A nanobody against a bacterial glutaredoxin, swap by swap

The target was a glutaredoxin from Gammaproteobacteria, one of a family of small proteins that carry out thiol-disulfide exchange. The site lay across a set of its strands, a neighbouring helix and nearby loops, where nonpolar side chains sat beside acidic ones.

Target sequence: MNEVVIFTTRWCPFCIRAKALLDRKAVVYQEVAVDGDAAMRQEMAEAAGATSVPQIWIGGQHIGGCDQLYGLERSGGLDPLLAC

Starting nanobody: QVQLVESGGGSVQAGGSLRLSCAASGRRVRILTAAWFRQAPGKERENVAVIKLSSGSTYYAESVKGRFTISRDNAKNTVYLQMNSLKPEDTAVYYCAAELLIFDGSGVYIESDYWGQGTQVTVSS

A model of the two together, with the target as the first chain:
């Protein structure tokens, strides 16, 4: 099973929506809250090429945010990424 | 290879205090979960305390509850073990262990089973 990392902030609606999808698929993910953690947020932004949350990696591959995660689900691409 | 570096060990009298530090080497690594273990001569290594970044939860061995506090300084990528009311029975080599986020270009990975080399704590009567 591939490791899933999601960077979030508290009360972020898109973060909640992204987590809801992962929860429905019974995915075990590592949530990394960046509230008040400038160093962690900087590292996320460098790796993602974007400052917004959520940002998601599966098996070390950058997926993007909530829209990209849902796009993968709609296209049938998410389950194969998770299974690897 | 990324390594964990402990510091802050030494000798104190019973009833004294020490603060151990554990820092992850390199700028492109961040601690997700950290634990302190200790090993006294002739004994098995035992878990003393754990802190998880994702939930903020902590765990303490019964033998140290109320005396030891594990904490993290996010800005310094460092985990601490504050040891108060030390007893001769606390004498051991203390090791930190961690699960890390590794940032490599655009990649983000979780790697576990990182250990420090250990730091000696000696508590005399």

All structures and changes in binding described here were predicted by computer, and none was measured at the bench. Residues are numbered sequentially along each chain, not by an antibody scheme.

In the starting model, the binder's CDR3 loop laid Leu101, Phe103, Val108 and Ile110 over a patch that included the target's Val5, Phe7, Met40 and Trp57. From CDR1, Arg28 and Arg30 reached the target helix at Glu43, while the framework residue Asn74 hydrogen-bonded to the target's Asp37. Each mutant was made from the best design so far and compared with it.

Swapping the binder's Phe103 to Met, in CDR3, gave a mutant expected to be a much weaker binder. The phenylalanine had rested against the target's Phe7, Met40 and Glu43, and with methionine the complex could not be modelled reliably. Methionine is nonpolar but flexible, so it probably could not stand in for a flat, rigid ring.

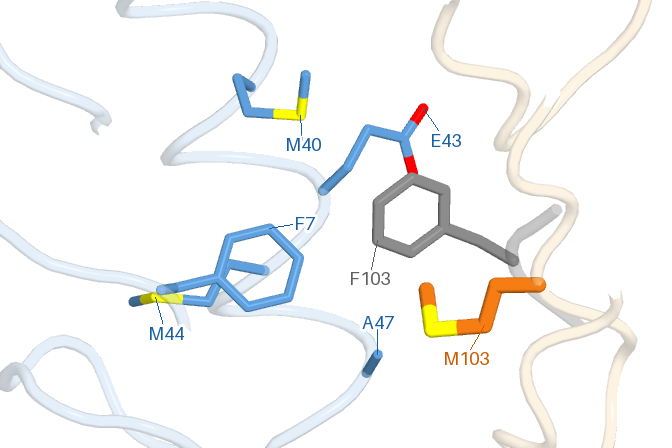
Phe103 to Met, overlaid on the earlier pose near the target's Phe7, Met40 and Glu43, with the old side chain gray, the new one orange and target residues blue. Only one of the repeated predictions is pictured each time, with dashes for its possible hydrogen bonds; the text follows the consensus of the predictions, so the two can differ.

With Ser54 to Asp, in CDR2, the nanobody was expected to bind far more weakly. The serine had only grazed the target's Gln30 and Glu31, yet the mutant had no trustworthy placement. A negative charge beside Glu31 may have been repelled.

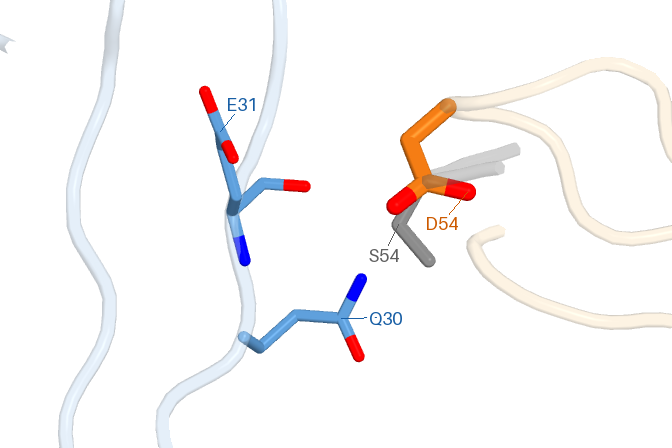
Ser54 to Asp beside the target's Gln30 and Glu31.

Phe103 to Tyr was also expected to make a much weaker binder. The ring that had met the target's Phe7, Met40 and Glu43 gained only a hydroxyl, but the binding pose became uncertain. A snug, largely nonpolar pocket might have offered that group neither room nor a hydrogen-bond partner.

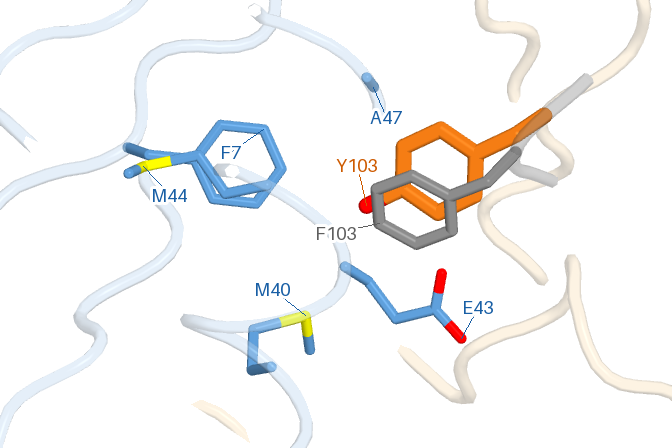
Phe103 to Tyr, overlaid on the earlier pose by the target's Phe7, Met40 and Glu43.

Changing Ile110 to Asn, in CDR3, sharply lowered the predicted binding. Isoleucine had lain against the target's Val5 and Gln30, whereas the mutant found no convincing position. Asparagine is similar in size but polar, which suggested that the surface around Val5 preferred a hydrocarbon cover.

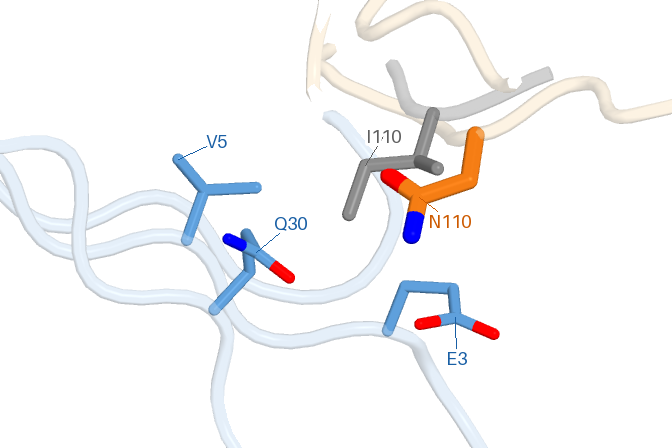
Ile110 to Asn, overlaid on the earlier pose near the target's Glu3, Val5 and Gln30.

The mutant carrying Val108 to Ile, in CDR3, was expected to be a weaker binder. Valine had touched the target's Val5, Phe7 and Trp57. Isoleucine kept both aromatic partners but traded Val5 for Ala47. One extra carbon seemed enough to disturb the fit, a reminder that a larger nonpolar side chain need not pack better.

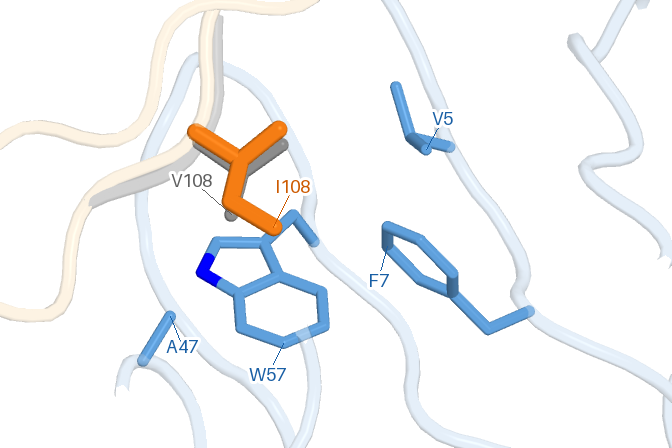
Val108 to Ile among the target's Val5, Phe7, Ala47 and Trp57.

Arg28 to Tyr, in CDR1, likewise gave a weaker expected binder. Tyrosine still leaned on the target's Glu43 but, being uncharged, could not keep arginine's salt bridge to it. The binder's Leu32 also lost its contact with Gln30, and Asn74 no longer nestled against Asp37. The charge pair may have helped hold this side of the nanobody in place.

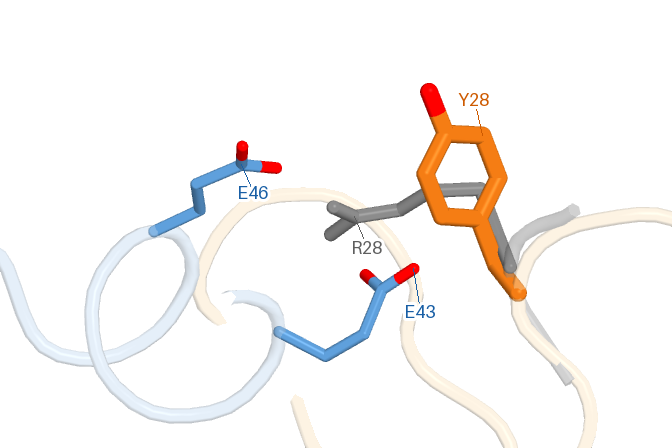
Arg28 to Tyr next to the target's Glu43 and Glu46.

After Val108 to Pro, a much weaker binder was expected. Valine's contacts with the target's Val5, Phe7 and Trp57 gave way to a complex too uncertain to interpret. Proline restricts the backbone and has a different shape, either of which could have spoiled a close fit.

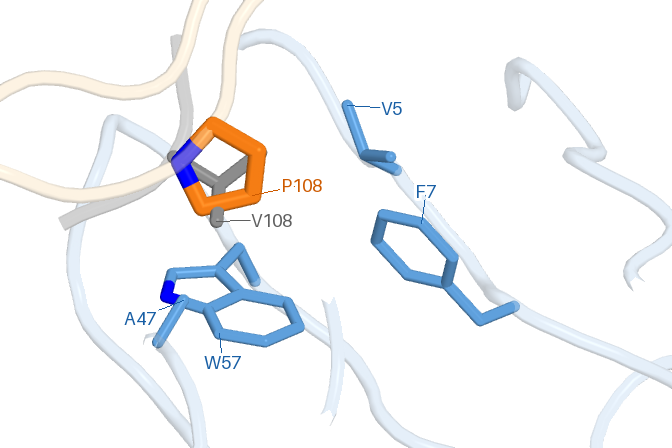
Val108 to Pro by the target's Val5, Phe7, Ala47 and Trp57.

Two swaps came together, Leu32 to Ile in CDR1 and Gly107 to Arg in CDR3, and the mutant was expected to be a stronger binder. Isoleucine met the target's Gln30 as leucine had. Glycine had only brushed Trp57 and Gly60, while arginine settled against Gly60. Elsewhere, the backbone of the binder's Ile110 gained a hydrogen bond to Glu3, although Asn74 lost its packing against Asp37 and Tyr109 its contact with Gly60. Neither swap was tried alone, so the credit could not be divided. Both were carried forward in the new best design so far.

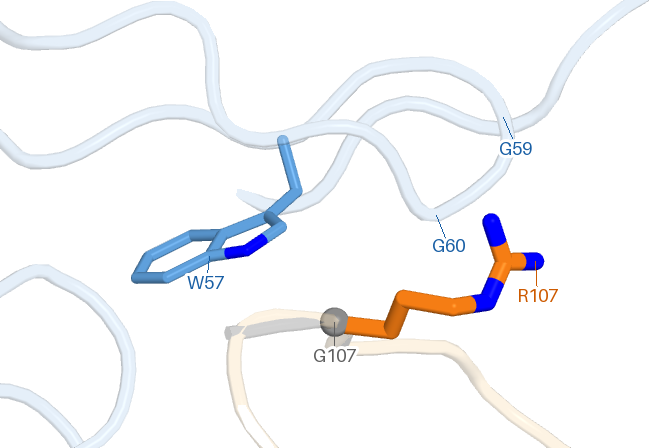
Gly107 to Arg near the target's Trp57, Gly59 and Gly60.

Ile110 to Pro was expected to make a stronger binder, and it was kept. Isoleucine had touched the target's Val5 and Gln30 and made the backbone hydrogen bond to Glu3. Proline gave up that bond and the Gln30 contact, and sat against Glu3 and Val5. Elsewhere the binder's Glu99 gained a hydrogen bond to Gln30, Asn74 closed on Asp37 again, and Arg30 gained contact with Glu43 while losing a salt bridge to Asp37. Leu101 drew away from Met40. Unlike asparagine, proline kept a nonpolar face toward Val5, and it may also have stiffened the loop in a useful shape.

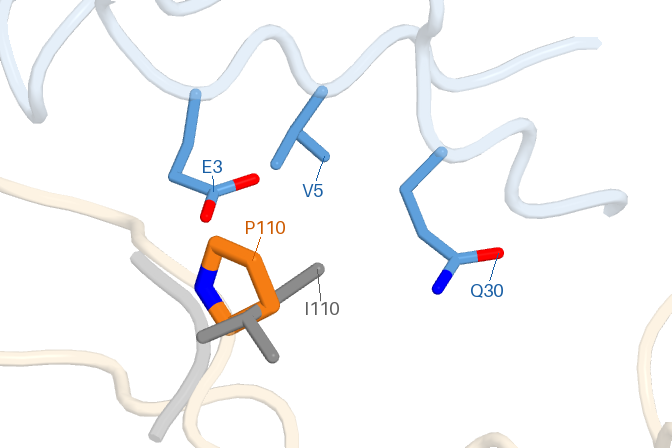
Ile110 to Pro beside the target's Glu3, Val5 and Gln30.

Replacing Phe103 with Leu produced a far weaker expected binder. The ring had still been lodged against the target's Phe7, Met40 and Glu43, and without it no dependable pose emerged. Taken with methionine and tyrosine, leucine suggested that this pocket needed the particular shape of an unsubstituted aromatic ring.

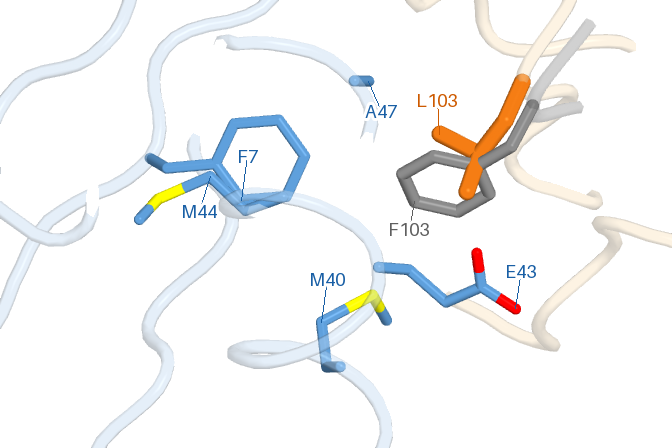
Phe103 to Leu, overlaid on the earlier pose near the target's Phe7, Met40 and Glu43.

The mutant with Ile31 to Tyr, in CDR1, was expected to be a weaker binder. Old and new side chains both made only glancing contact with the target's Met40, so the contacts did not explain the result. Isoleucine might instead have supported the shape of its own loop.

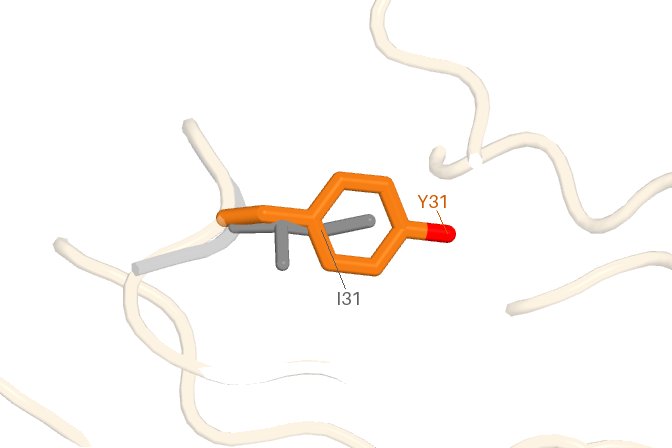
Ile31 to Tyr, with no target residue close enough to be drawn.

Ile31 to Phe, combined with Gly105 to Val in CDR3, was expected to weaken binding greatly. Position 31 stayed at the fringe of the target's Met40, and position 105 at the fringe of Ala47. However, the binder's Arg30 lost its contact with Glu43, and Val108 lost a backbone-to-backbone hydrogen bond with Gly60. Added bulk could have distorted either loop, and the two swaps could not be judged separately.

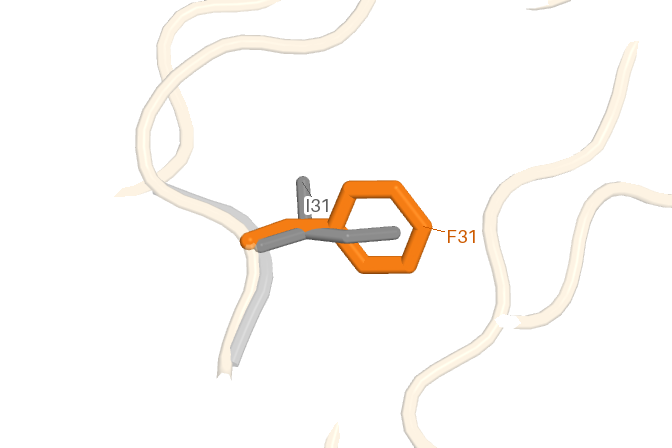
Ile31 to Phe, with no target residue near enough to appear.

A weaker binder was expected from Arg107 to Tyr. Tyrosine kept arginine's contact with the target's Gly60 and added one with Gln61, so touching more of the target was no guarantee of improvement. Arginine's charge or flexibility may have suited this spot better, though no salt bridge was seen to support that idea.

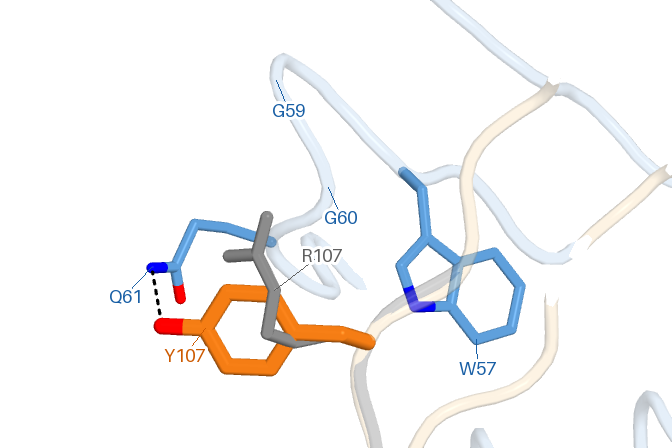
Arg107 to Tyr near the target's Trp57, Gly60 and Gln61.

Pairing Arg28 to Asn with Pro110 to Gly gave a mutant expected to be a much weaker binder. It lacked both the charge that had paired with the target's Glu43 and the ring that had covered Glu3 and Val5, and it could not be placed with any certainty. Either loss might have been responsible.

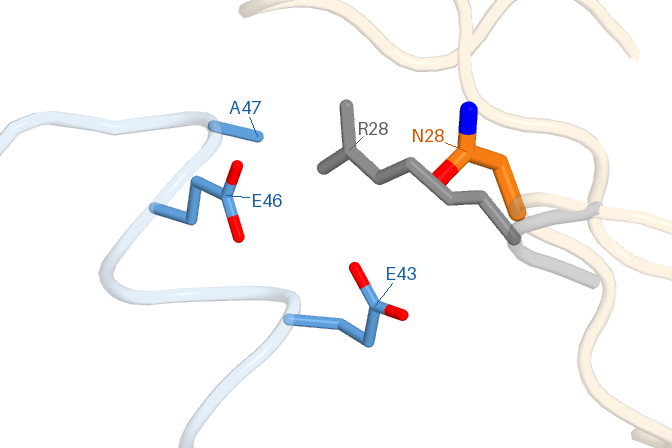
Arg28 to Asn, overlaid on the earlier pose by the target's Glu43, Glu46 and Ala47.

Val108 to Phe cut the predicted binding steeply. Valine had fitted against the target's Phe7 and Trp57 while its backbone hydrogen-bonded to that of Gly60, but the mutant yielded no reliable complex. Since even isoleucine had been unfavorable, a phenyl ring was probably far too large.

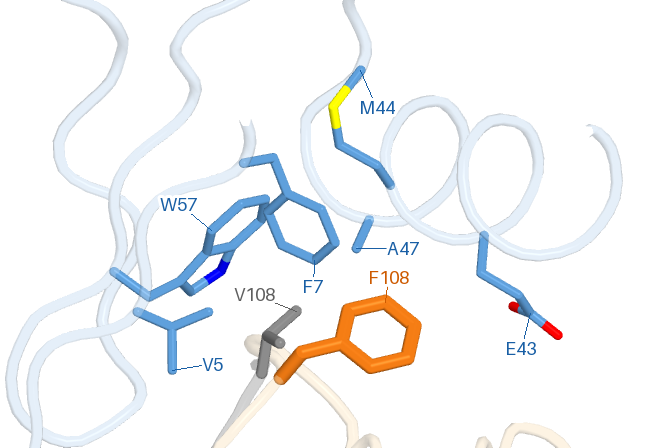
Val108 to Phe, overlaid on the earlier pose among the target's Val5, Phe7, Met44 and Trp57.

With Ser55 to Asp, in CDR2, the nanobody was expected to be a far weaker binder. Neither side chain touched the target consistently, but the neighbouring Ser54 lost its hydrogen bond to the backbone of the target's Glu31. The binder's Arg30 and Asn74 also lost their packing against Glu43 and Asp37 respectively, while Tyr109 regained Gly60. As at position 54, added negative charge may have been unwelcome near an acidic surface.

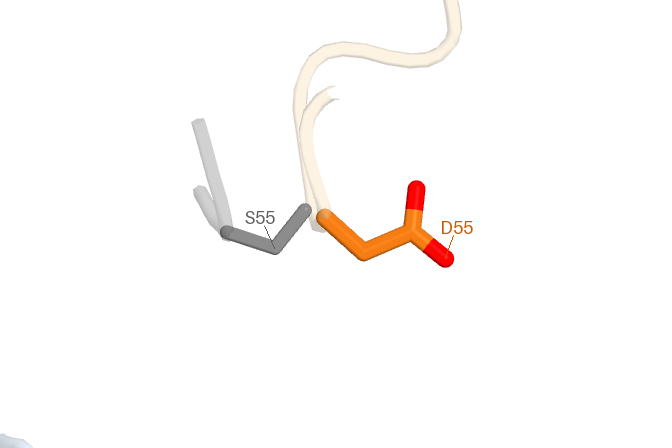
Ser55 to Asp, with no target residue close enough to be shown.

Ile31 to Pro also made for a much weaker expected binder. Isoleucine had scarcely reached the target's Met40, yet the mutant's pose was left in doubt. Together with the aromatic swaps here, this pointed to a role in shaping CDR1, whose arginines faced the target helix.

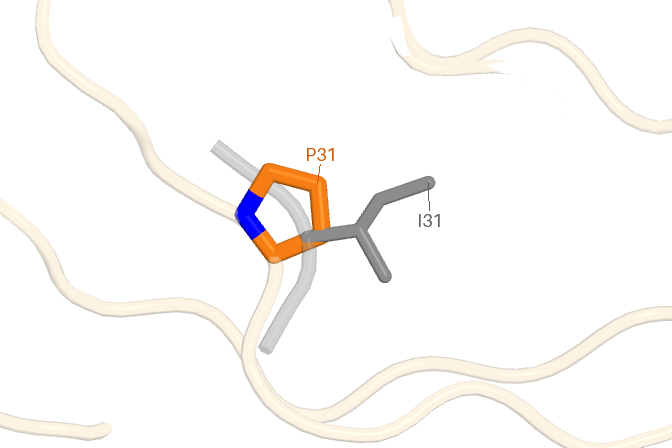
Ile31 to Pro, overlaid on the earlier pose, with no target residue near enough to be drawn.

Glu99 to Lys, in CDR3, was expected to give a stronger binder, and the mutant became the best design so far. Lysine hydrogen-bonded to the target's Gln30 just as glutamate had, so the contacts alone did not account for the gain. Turning a negative charge into a positive one plausibly suited a site bearing Glu3, Glu31 and other acidic residues.

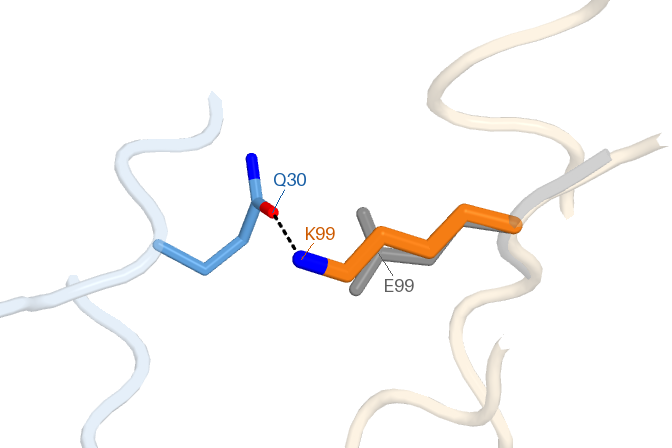
Glu99 to Lys beside the target's Gln30.

The mutant with Leu101 to Phe, in CDR3, was expected to be a much weaker binder. Phenylalanine kept leucine's contacts with the target's Val5, Phe7 and Val32 and reached Gln30 and Met40 as well, but the binder's Ser54 lost its hydrogen bond to the backbone of Ala33. The larger ring may have crowded the interface and nudged CDR2 out of position.

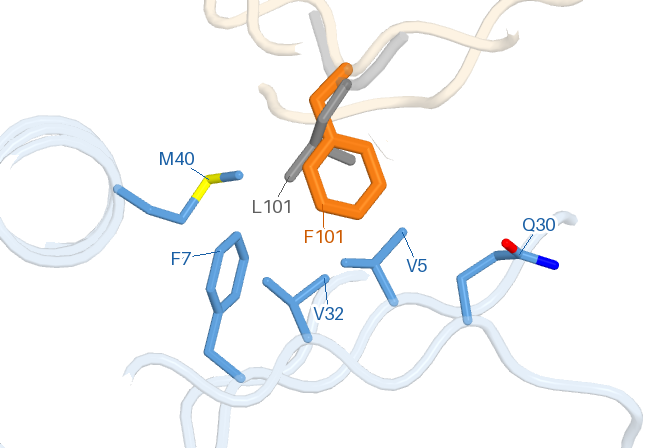
Leu101 to Phe among the target's Val5, Phe7, Gln30, Val32 and Met40.

The best design overall carried Leu32 to Ile, Glu99 to Lys, Gly107 to Arg and Ile110 to Pro. It was expected to be a much stronger binder than the starting nanobody, and its interface was predicted with confidence.

Final nanobody: QVQLVESGGGSVQAGGSLRLSCAASGRRVRIITAAWFRQAPGKERENVAVIKLSSGSTYYAESVKGRFTISRDNAKNTVYLQMNSLKPEDTAVYYCAAKLLIFDGSRVYPESDYWGQGTQVTVSS

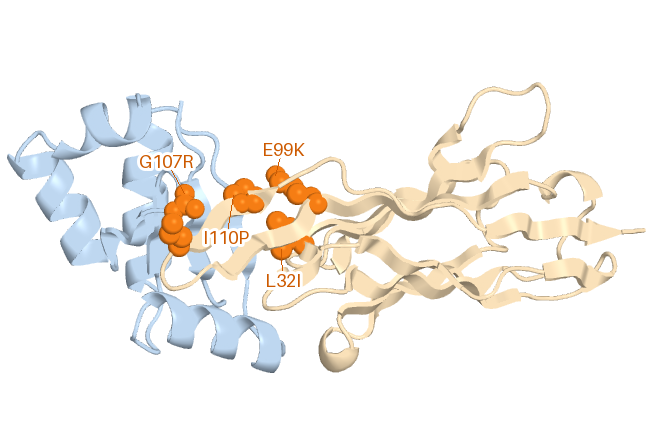
The whole final complex, with the target pale blue, the binder pale orange and the side chains that differ from the start as orange spheres.

For this target, the predictions favored a closely fitted nonpolar core from CDR3. The binder's position 103 needed phenylalanine against the target's Phe7, Met40 and Glu43. Position 101 was best as leucine over Val5, Phe7 and Val32, and position 108 as valine against Phe7 and Trp57, with its backbone bonded to Gly60. At position 110, compact, nonpolar proline suited Glu3 and Val5.

Around that core, the predictions favored positive or small neutral groups: Arg28 paired with the target's Glu43, Arg107 against Gly60, Lys99 bonded to Gln30, and Ser54 bonded to the backbone of Glu31 and Ala33. The binder's Arg30, Ile32, Asn74 and Ser106 completed the modelled interface, though none was tested alone. The changes to avoid were extra bulk at 101 or 108, proline at 108, a polar side chain at 110, aspartate at 54 or 55, tyrosine at 28 or 107, and replacing either Phe103 or Ile31, even though the latter hardly met the target.